Student: The target is the BTB domain of Xenopus laevis BTB/POZ domain-containing adapter for CUL3-mediated RhoA degradation protein 2.

Target sequence: KYIRLNVGGCLYYTTVQVLTRHDTMLKAMFSGRMEVLTDKEGWILIDRCGKHFGSILNYLRDDTIALPK

Starting minibinder: PNVISKKSLKSLISKQGKKAKSDEKLVDKMFDKIVKELGEDGDEFDIDKVADVIVDHQDEFGDLSKLLYVHLLLLQFQ

The predicted pose of the binder on its target:
């Protein structure tokens, strides 16, 4: 099941499985331990700059380390 | 705020330098580049701006850049 993230205005689709793969604050947020802010359309709001968040998701997904050009 | 101190940044670069088997001079060079680009006056830097500098100079620093980029960004979620 995909979830929708709005990270500082940047929109991402991912899964709880990816977000909880590593022991980070994202795991705490999406394991039901913390309340998350959601807008009326169902986007979960993460109040961070989203410019590099795609790279974070790639790393969380499969340990990929790739810098954008 | 989404920031990293100079001291923490230097420590992080050194840690990743050991993993990348970078010599101490390259670690110092990377740190100095980031501080020069973002301003020497403050004790703290915006993590996303540090990431931008890393990307802009990645050809110069090779594997050190790759390791630093990921671990720096992960600090936001520790």
């Amino acid at each position: 099941k995909y979830i929708r993230l709005n990270v500082g205005g940047c929109l991402y689709y991912t899964t709880v499985q990816v977000l909880t793969r590593h022991d980070t604050m994202l795991k705490a947020m999406f394991s039901g331990r913390m309340e998350v802010l959601t807008d009326k359309e169902g986007w979960i709001l993460i109040d961070r700059c989203g410019k590099h968040f795609g790279s974070i998701l790639n790393y969380l997904r499969d340990d990929t380390i790739a810098l954008p050009k | 705020p989404n920031v990293i101190s100079k001291k923490s940044l230097k420590s992080l670069i050194s840690k990743q330098g050991k993993k990348a088997k970078s010599d101490e001079k390259l670690v110092d060079k990377m740190f100095d580049k980031i501080v020069k680009e973002l301003g020497e006056d403050g004790d703290e830097f915006d993590i996303d701006k540090v990431a931008d500098v890393i990307v802009d100079h990645q050809d110069e620093f090779g594997d050190l850049s790759k390791l630093l980029y990921v671990h720096l960004l992960l600090l936001q979620f520790q």

Every structure here, and every gain, loss or lack of change in binding, is computed rather than measured.

The first candidate has I to Y at position 54 and L to V at position 74. Binder I54 grazes target L67, and L74 rests against target Y59. What happens?

Tutor: Predicted binding is much weaker, and no reliable pose emerges. Tyrosine may be too bulky or valine too short, but their effects cannot be separated. The starting design remains the baseline.

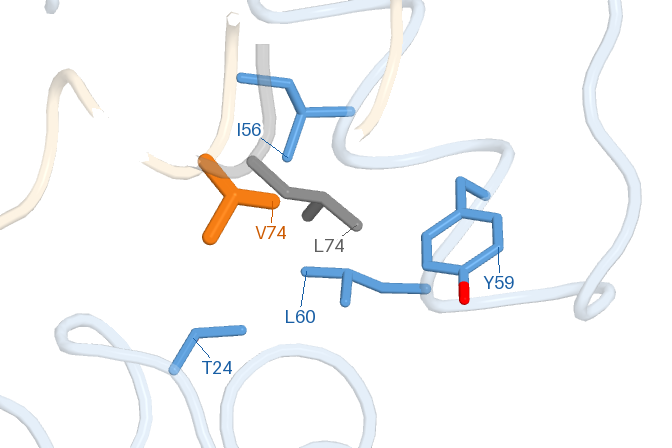
L to V at position 74 near target I56, Y59 and L60, with the old side chain gray, the new orange and target residues blue. Only one of the repeated predictions is pictured each time, with dashes for its possible hydrogen bonds; the text goes by what most predictions agree on, which may be fewer bonds.

Student: What about L to I at position 74 alone, at that same contact with target Y59?

Tutor: Predicted binding is essentially unchanged. Isoleucine still meets Y59, suggesting that a similarly sized aliphatic group serves equally well. The baseline keeps leucine.

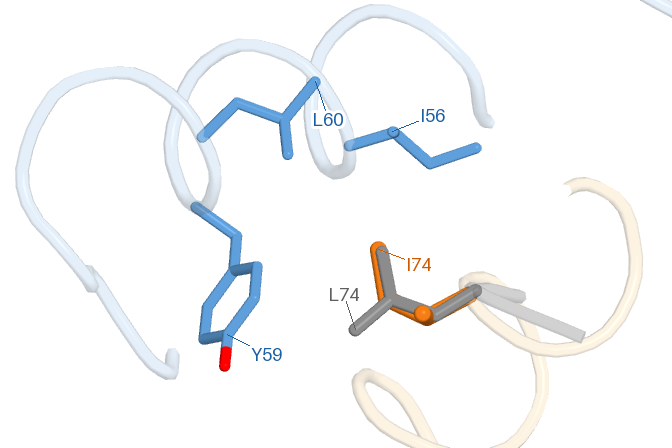
L to I at position 74, beside target I56, Y59 and L60.

Student: Next come D to H at position 48, A to G at 51, Q to Y at 58 and S to N at 65. On the target, the aspartate touches C49 and H52, the alanine H52, and the serine, faintly, L67. The glutamine meets target L67 and hydrogen-bonds to P68's backbone.

Tutor: This is a far poorer predicted binder, with no dependable placement. Losing glutamine's hydrogen bond or loosening the helix with glycine could contribute.

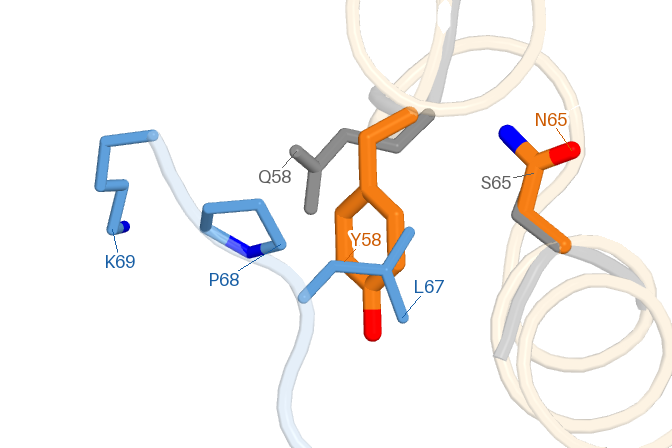
Q to Y at position 58 and S to N at 65, overlaid on the earlier pose near target L67, P68 and K69.

Student: Consider D to F at position 48, A to L at 51, L to H at 67 and L to P at 74. The first two positions adjoin target H52, the third grazes target I65, and the fourth meets target Y59.

Tutor: The candidate underperforms badly in silico. Binder F48 touches only target C49, L51 retains target H52, H67 has no stable contact, and P74 meets target I65 instead. Proline plausibly distorts helix 4, though it is not tested alone.

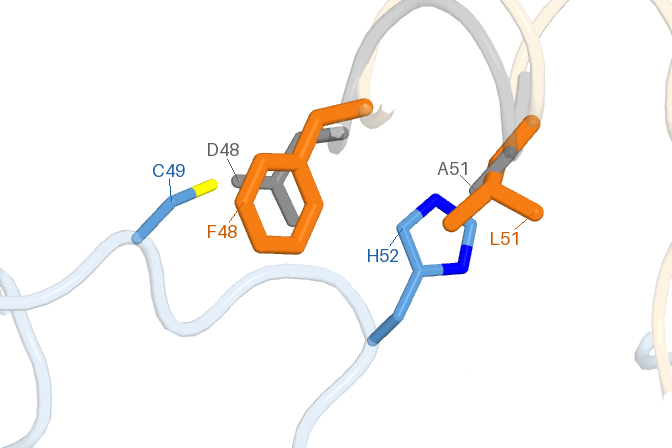
D to F at position 48 and A to L at 51, beside target C49 and H52.

Student: And V to T at position 3 with F to Y at 77? Binder V3 has no lasting target contact. F77 nestles among target L26, R48, F53 and I56, and bonds backbone to backbone with M25.

Tutor: The pair is predicted to improve binding and becomes the baseline. Y77 preserves those contacts, and binder Q76 gains a backbone hydrogen bond to target R48. Tyrosine may suit this partly polar pocket, but neither substitution can take sole credit.

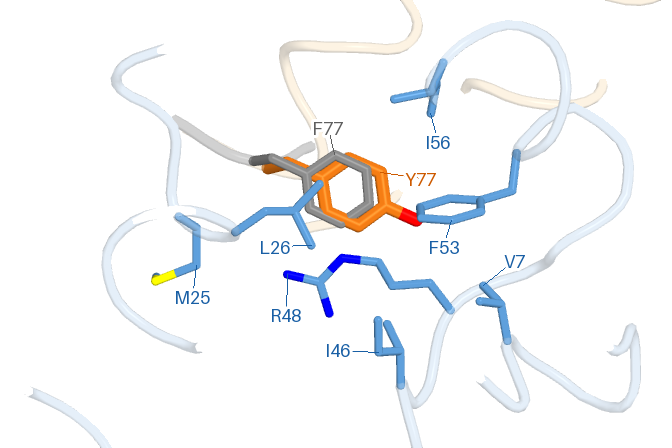
F to Y at position 77, among target M25, L26, R48, F53 and I56.

Student: What does Y to A at position 77 do in that pocket?

Tutor: It is predicted to impair binding severely. Alanine keeps only target L26 and loses the M25 hydrogen bond. The ring probably both fills the pocket and holds the backbone in place.

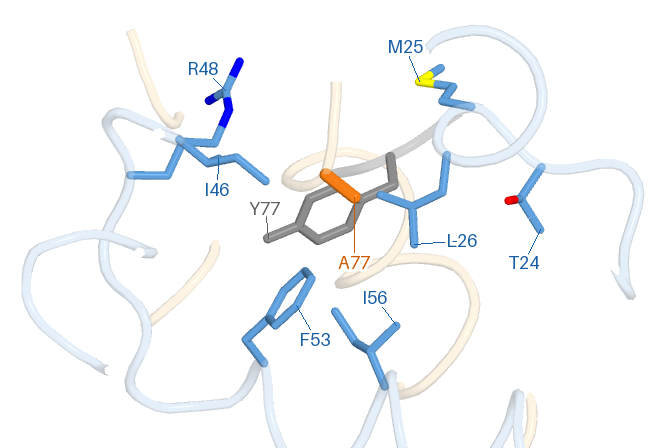
Y to A at position 77, with target M25, L26, R48 and F53.

Student: Suppose we combine D to N at position 48, which touches target C49 and H52, with L to F at 74, which touches target Y59?

Tutor: Predicted binding is far weaker. N48 retains only C49. F74 reaches target T24, I56, Y59 and L60, but binder Y77 loses target L26. Despite its extra contacts, the larger ring may crowd Y77.

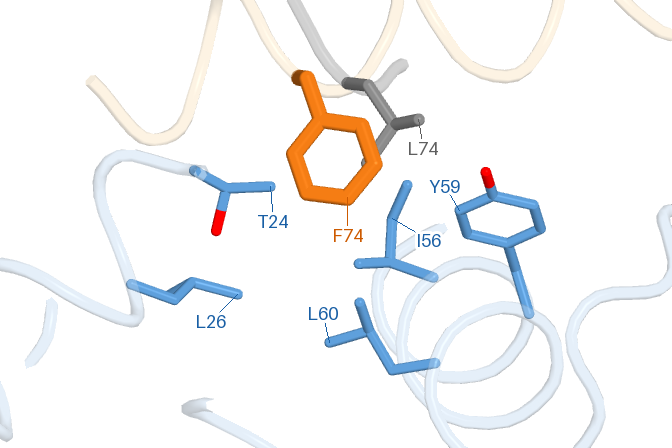
L to F at position 74, among target T24, L26, I56, Y59 and L60.

Student: Binder L73 lies against target H52 and I56. How does L to R at position 73 fare?

Tutor: It underperforms the baseline in silico. Arginine keeps both partners and hydrogen-bonds to H52, but binder D48 and A51 lose their packing on the target. A long, charged side chain may unsettle this patch.

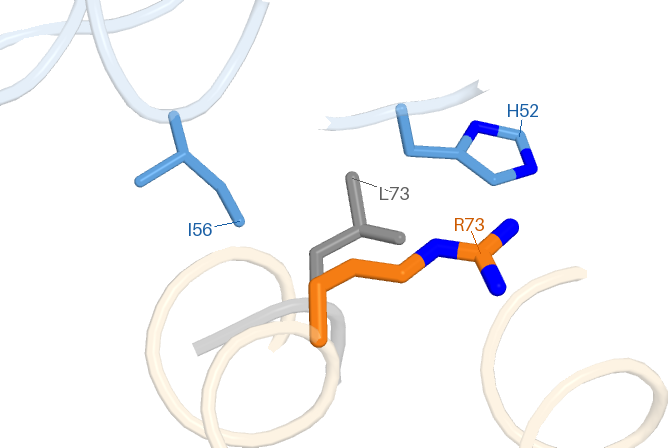
L to R at position 73, beside target H52 and I56.

Student: Then Y to A at position 69 with V to L at 70? The tyrosine hydrogen-bonds to target H52 and S55 and leans on target L67 and P68. The valine meets target Y59 and I65.

Tutor: That makes a much poorer predicted binder, without a trustworthy pose. Removing the ring and its hydroxyl is a likely cause, although leucine may contribute.

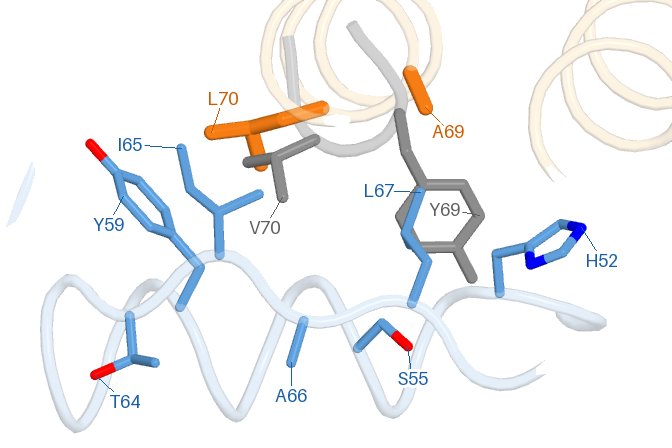
Y to A at position 69 and V to L at 70, near target H52, S55, Y59 and I65.

Student: Another candidate has D to W at position 48, S to V at 65, Y to V at 69 and Y to I at 77. The old residues' target partners include C49, L67 (marginally), S55 and F53, respectively.

Tutor: Together they are predicted to impair binding greatly. The arrangement of the complex becomes uncertain, perhaps because both interface tyrosines are gone.

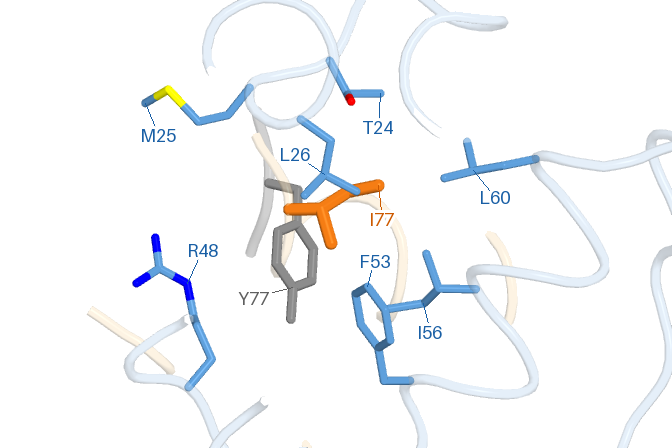
Y to I at position 77, overlaid on the earlier pose near target L26, R48, F53 and I56.

Student: What about L to Q at position 67 and Y to Q at 69? Binder L67 now rests on target I65, while Y69 bonds to target H52 and S55.

Tutor: Predicted binding is much weaker, and no clear binding mode appears. Glutamine can form hydrogen bonds, but probably cannot replace the ring's reach and packing. Losing leucine may also matter.

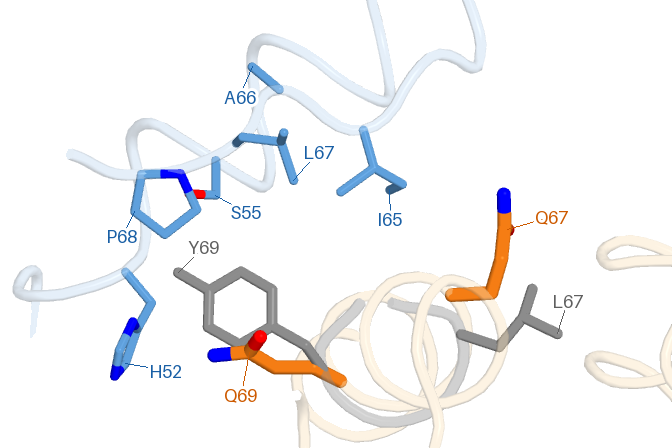
L to Q at position 67 and Y to Q at 69, near target H52, S55 and I65.

Student: And D to P at position 52 with D to S at 59? Binder D52 forms a salt bridge with target K51 and a hydrogen bond with target H52. D59 just brushes target K69.

Tutor: This candidate underperforms heavily in silico. Neither new residue holds a contact, and binder D48 and A51 lose theirs. Proline removes the charge pairing and may disrupt helix 3.

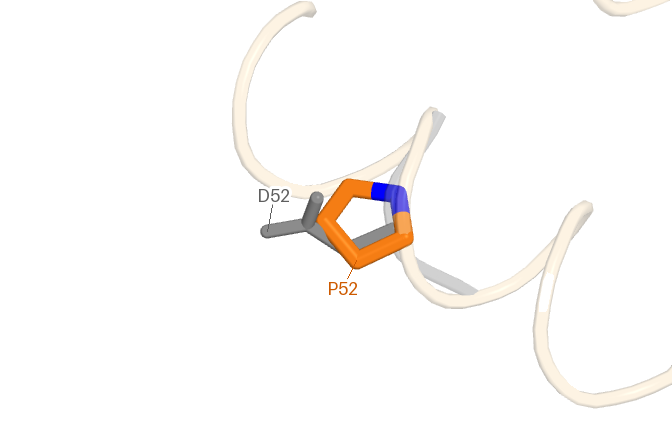
D to P at position 52, with the old binder overlaid on the new pose.

Student: Binder V70 sits against target Y59 and I65. What follows from V to I at position 70?

Tutor: Predicted binding is stronger, so I70 joins the baseline. It keeps both partners, while binder K66 replaces binder L67 against target I65. The extra carbon probably fills this hydrophobic space more snugly.

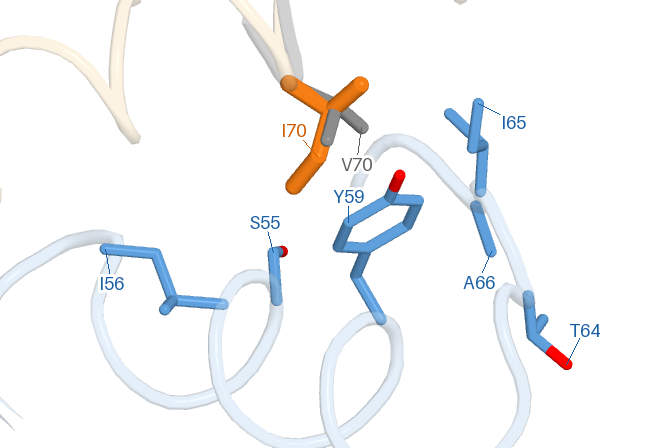
V to I at position 70, near target I56, Y59 and I65.

Student: How about S to E at position 8 and S to K at 14? Neither serine consistently touches the target.

Tutor: The candidate performs about the same in silico, and the baseline stands. The new residues also lack steady contacts, presumably why their charges matter little.

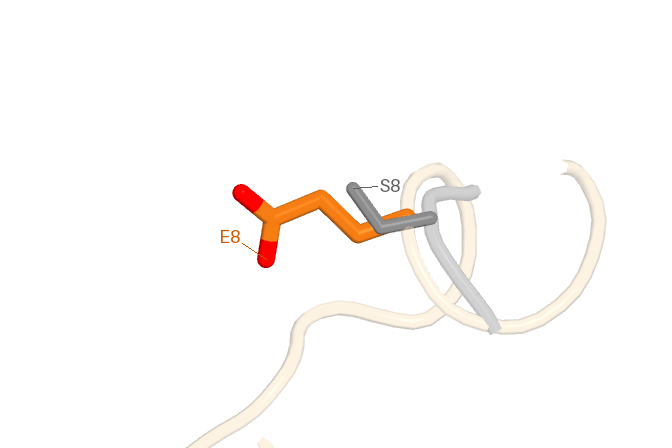
S to E at position 8, with no target residue close enough to draw.

Student: Binder Q76 has that backbone hydrogen bond to target R48. What of Q to R at position 76?

Tutor: It is a far poorer predicted binder. The bond disappears, and arginine only skims target R48 and C49. Repulsion between the two arginines is a plausible explanation.

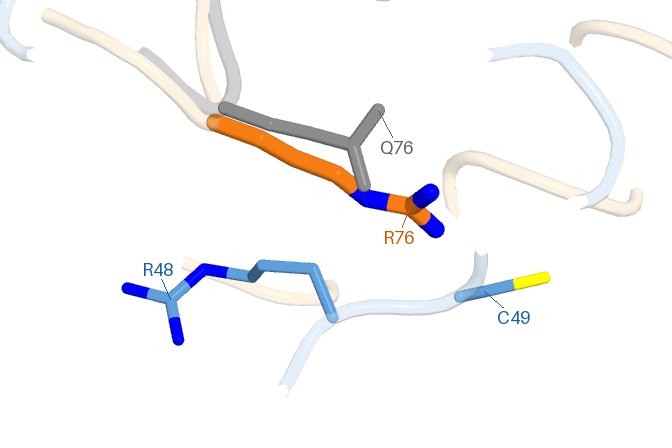
Q to R at position 76, beside target R48 and C49.

Student: Now take D to N at position 48, L to D at 67, Y to G at 69 and I to W at 70. Their existing target contacts include C49, I65 (lightly), S55 and Y59, respectively.

Tutor: These substitutions are predicted to impair binding sharply, leaving no credible pose. Glycine strips away the tyrosine side chain, and tryptophan may overfill the neighbouring space.

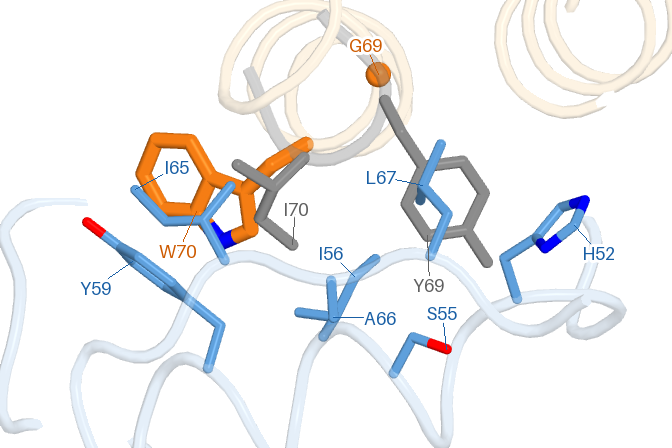
Y to G at position 69 and I to W at 70, near target H52, S55, Y59 and I65.

Student: And P to S at position 1, L to T at 12, I to T at 13 and D to N at 48? Binder P1 grazes target R48, L12 and I13 lack stable target contacts, and D48 meets target C49 and H52.

Tutor: This candidate outperforms the baseline in silico and replaces it. S1 still grazes R48, the threonines make no steady contact, and N48 keeps only C49. These contacts do not explain the gain, and no substitution is isolated.

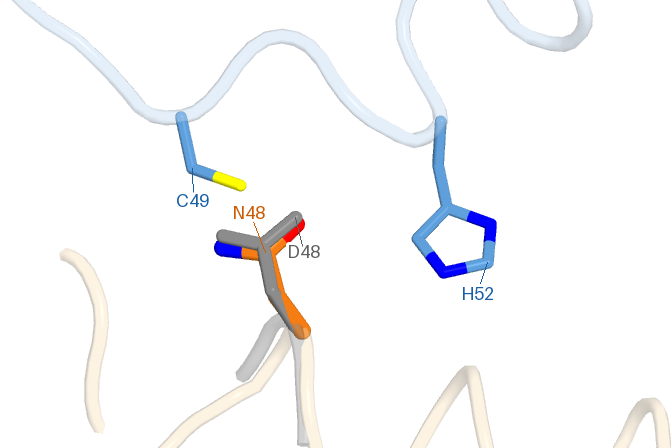
D to N at position 48, beside target C49 and H52.

Student: Which design is best overall?

Tutor: That last candidate, a far better predicted binder than the start. It carries S1, T3, T12, T13, N48, I70 and Y77.

Final sequence: SNTISKKSLKSTTSKQGKKAKSDEKLVDKMFDKIVKELGEDGDEFDINKVADVIVDHQDEFGDLSKLLYIHLLLLQYQ

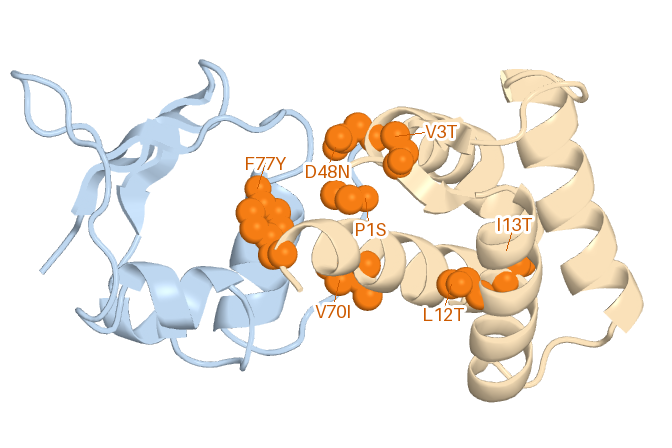
The final complex, with the target pale blue, the binder pale orange and side chains that differ from the start as orange spheres.

Student: What does this target want from a binder?

Tutor: The predictions favor an aromatic and aliphatic face on binder helix 4. Position 77 suits a ring among target L26, R48, F53 and I56. Position 69 appears to need tyrosine's packing and hydrogen bonds to target H52 and S55, though it never changes alone. Between them, the favored residues are isoleucine at 70, leucine at 73, leucine or isoleucine at 74, and glutamine at 76. Binder helix 3 adds polar support, with D52 pairing with target K51 and Q58 bonding to the backbone of target P68.

The predictions disfavor removing either ring or placing arginine at 73 or 76. Less certainly, since those substitutions come in groups, they also disfavor proline or glycine in the interface helices and bulky aromatics at 70 or 74.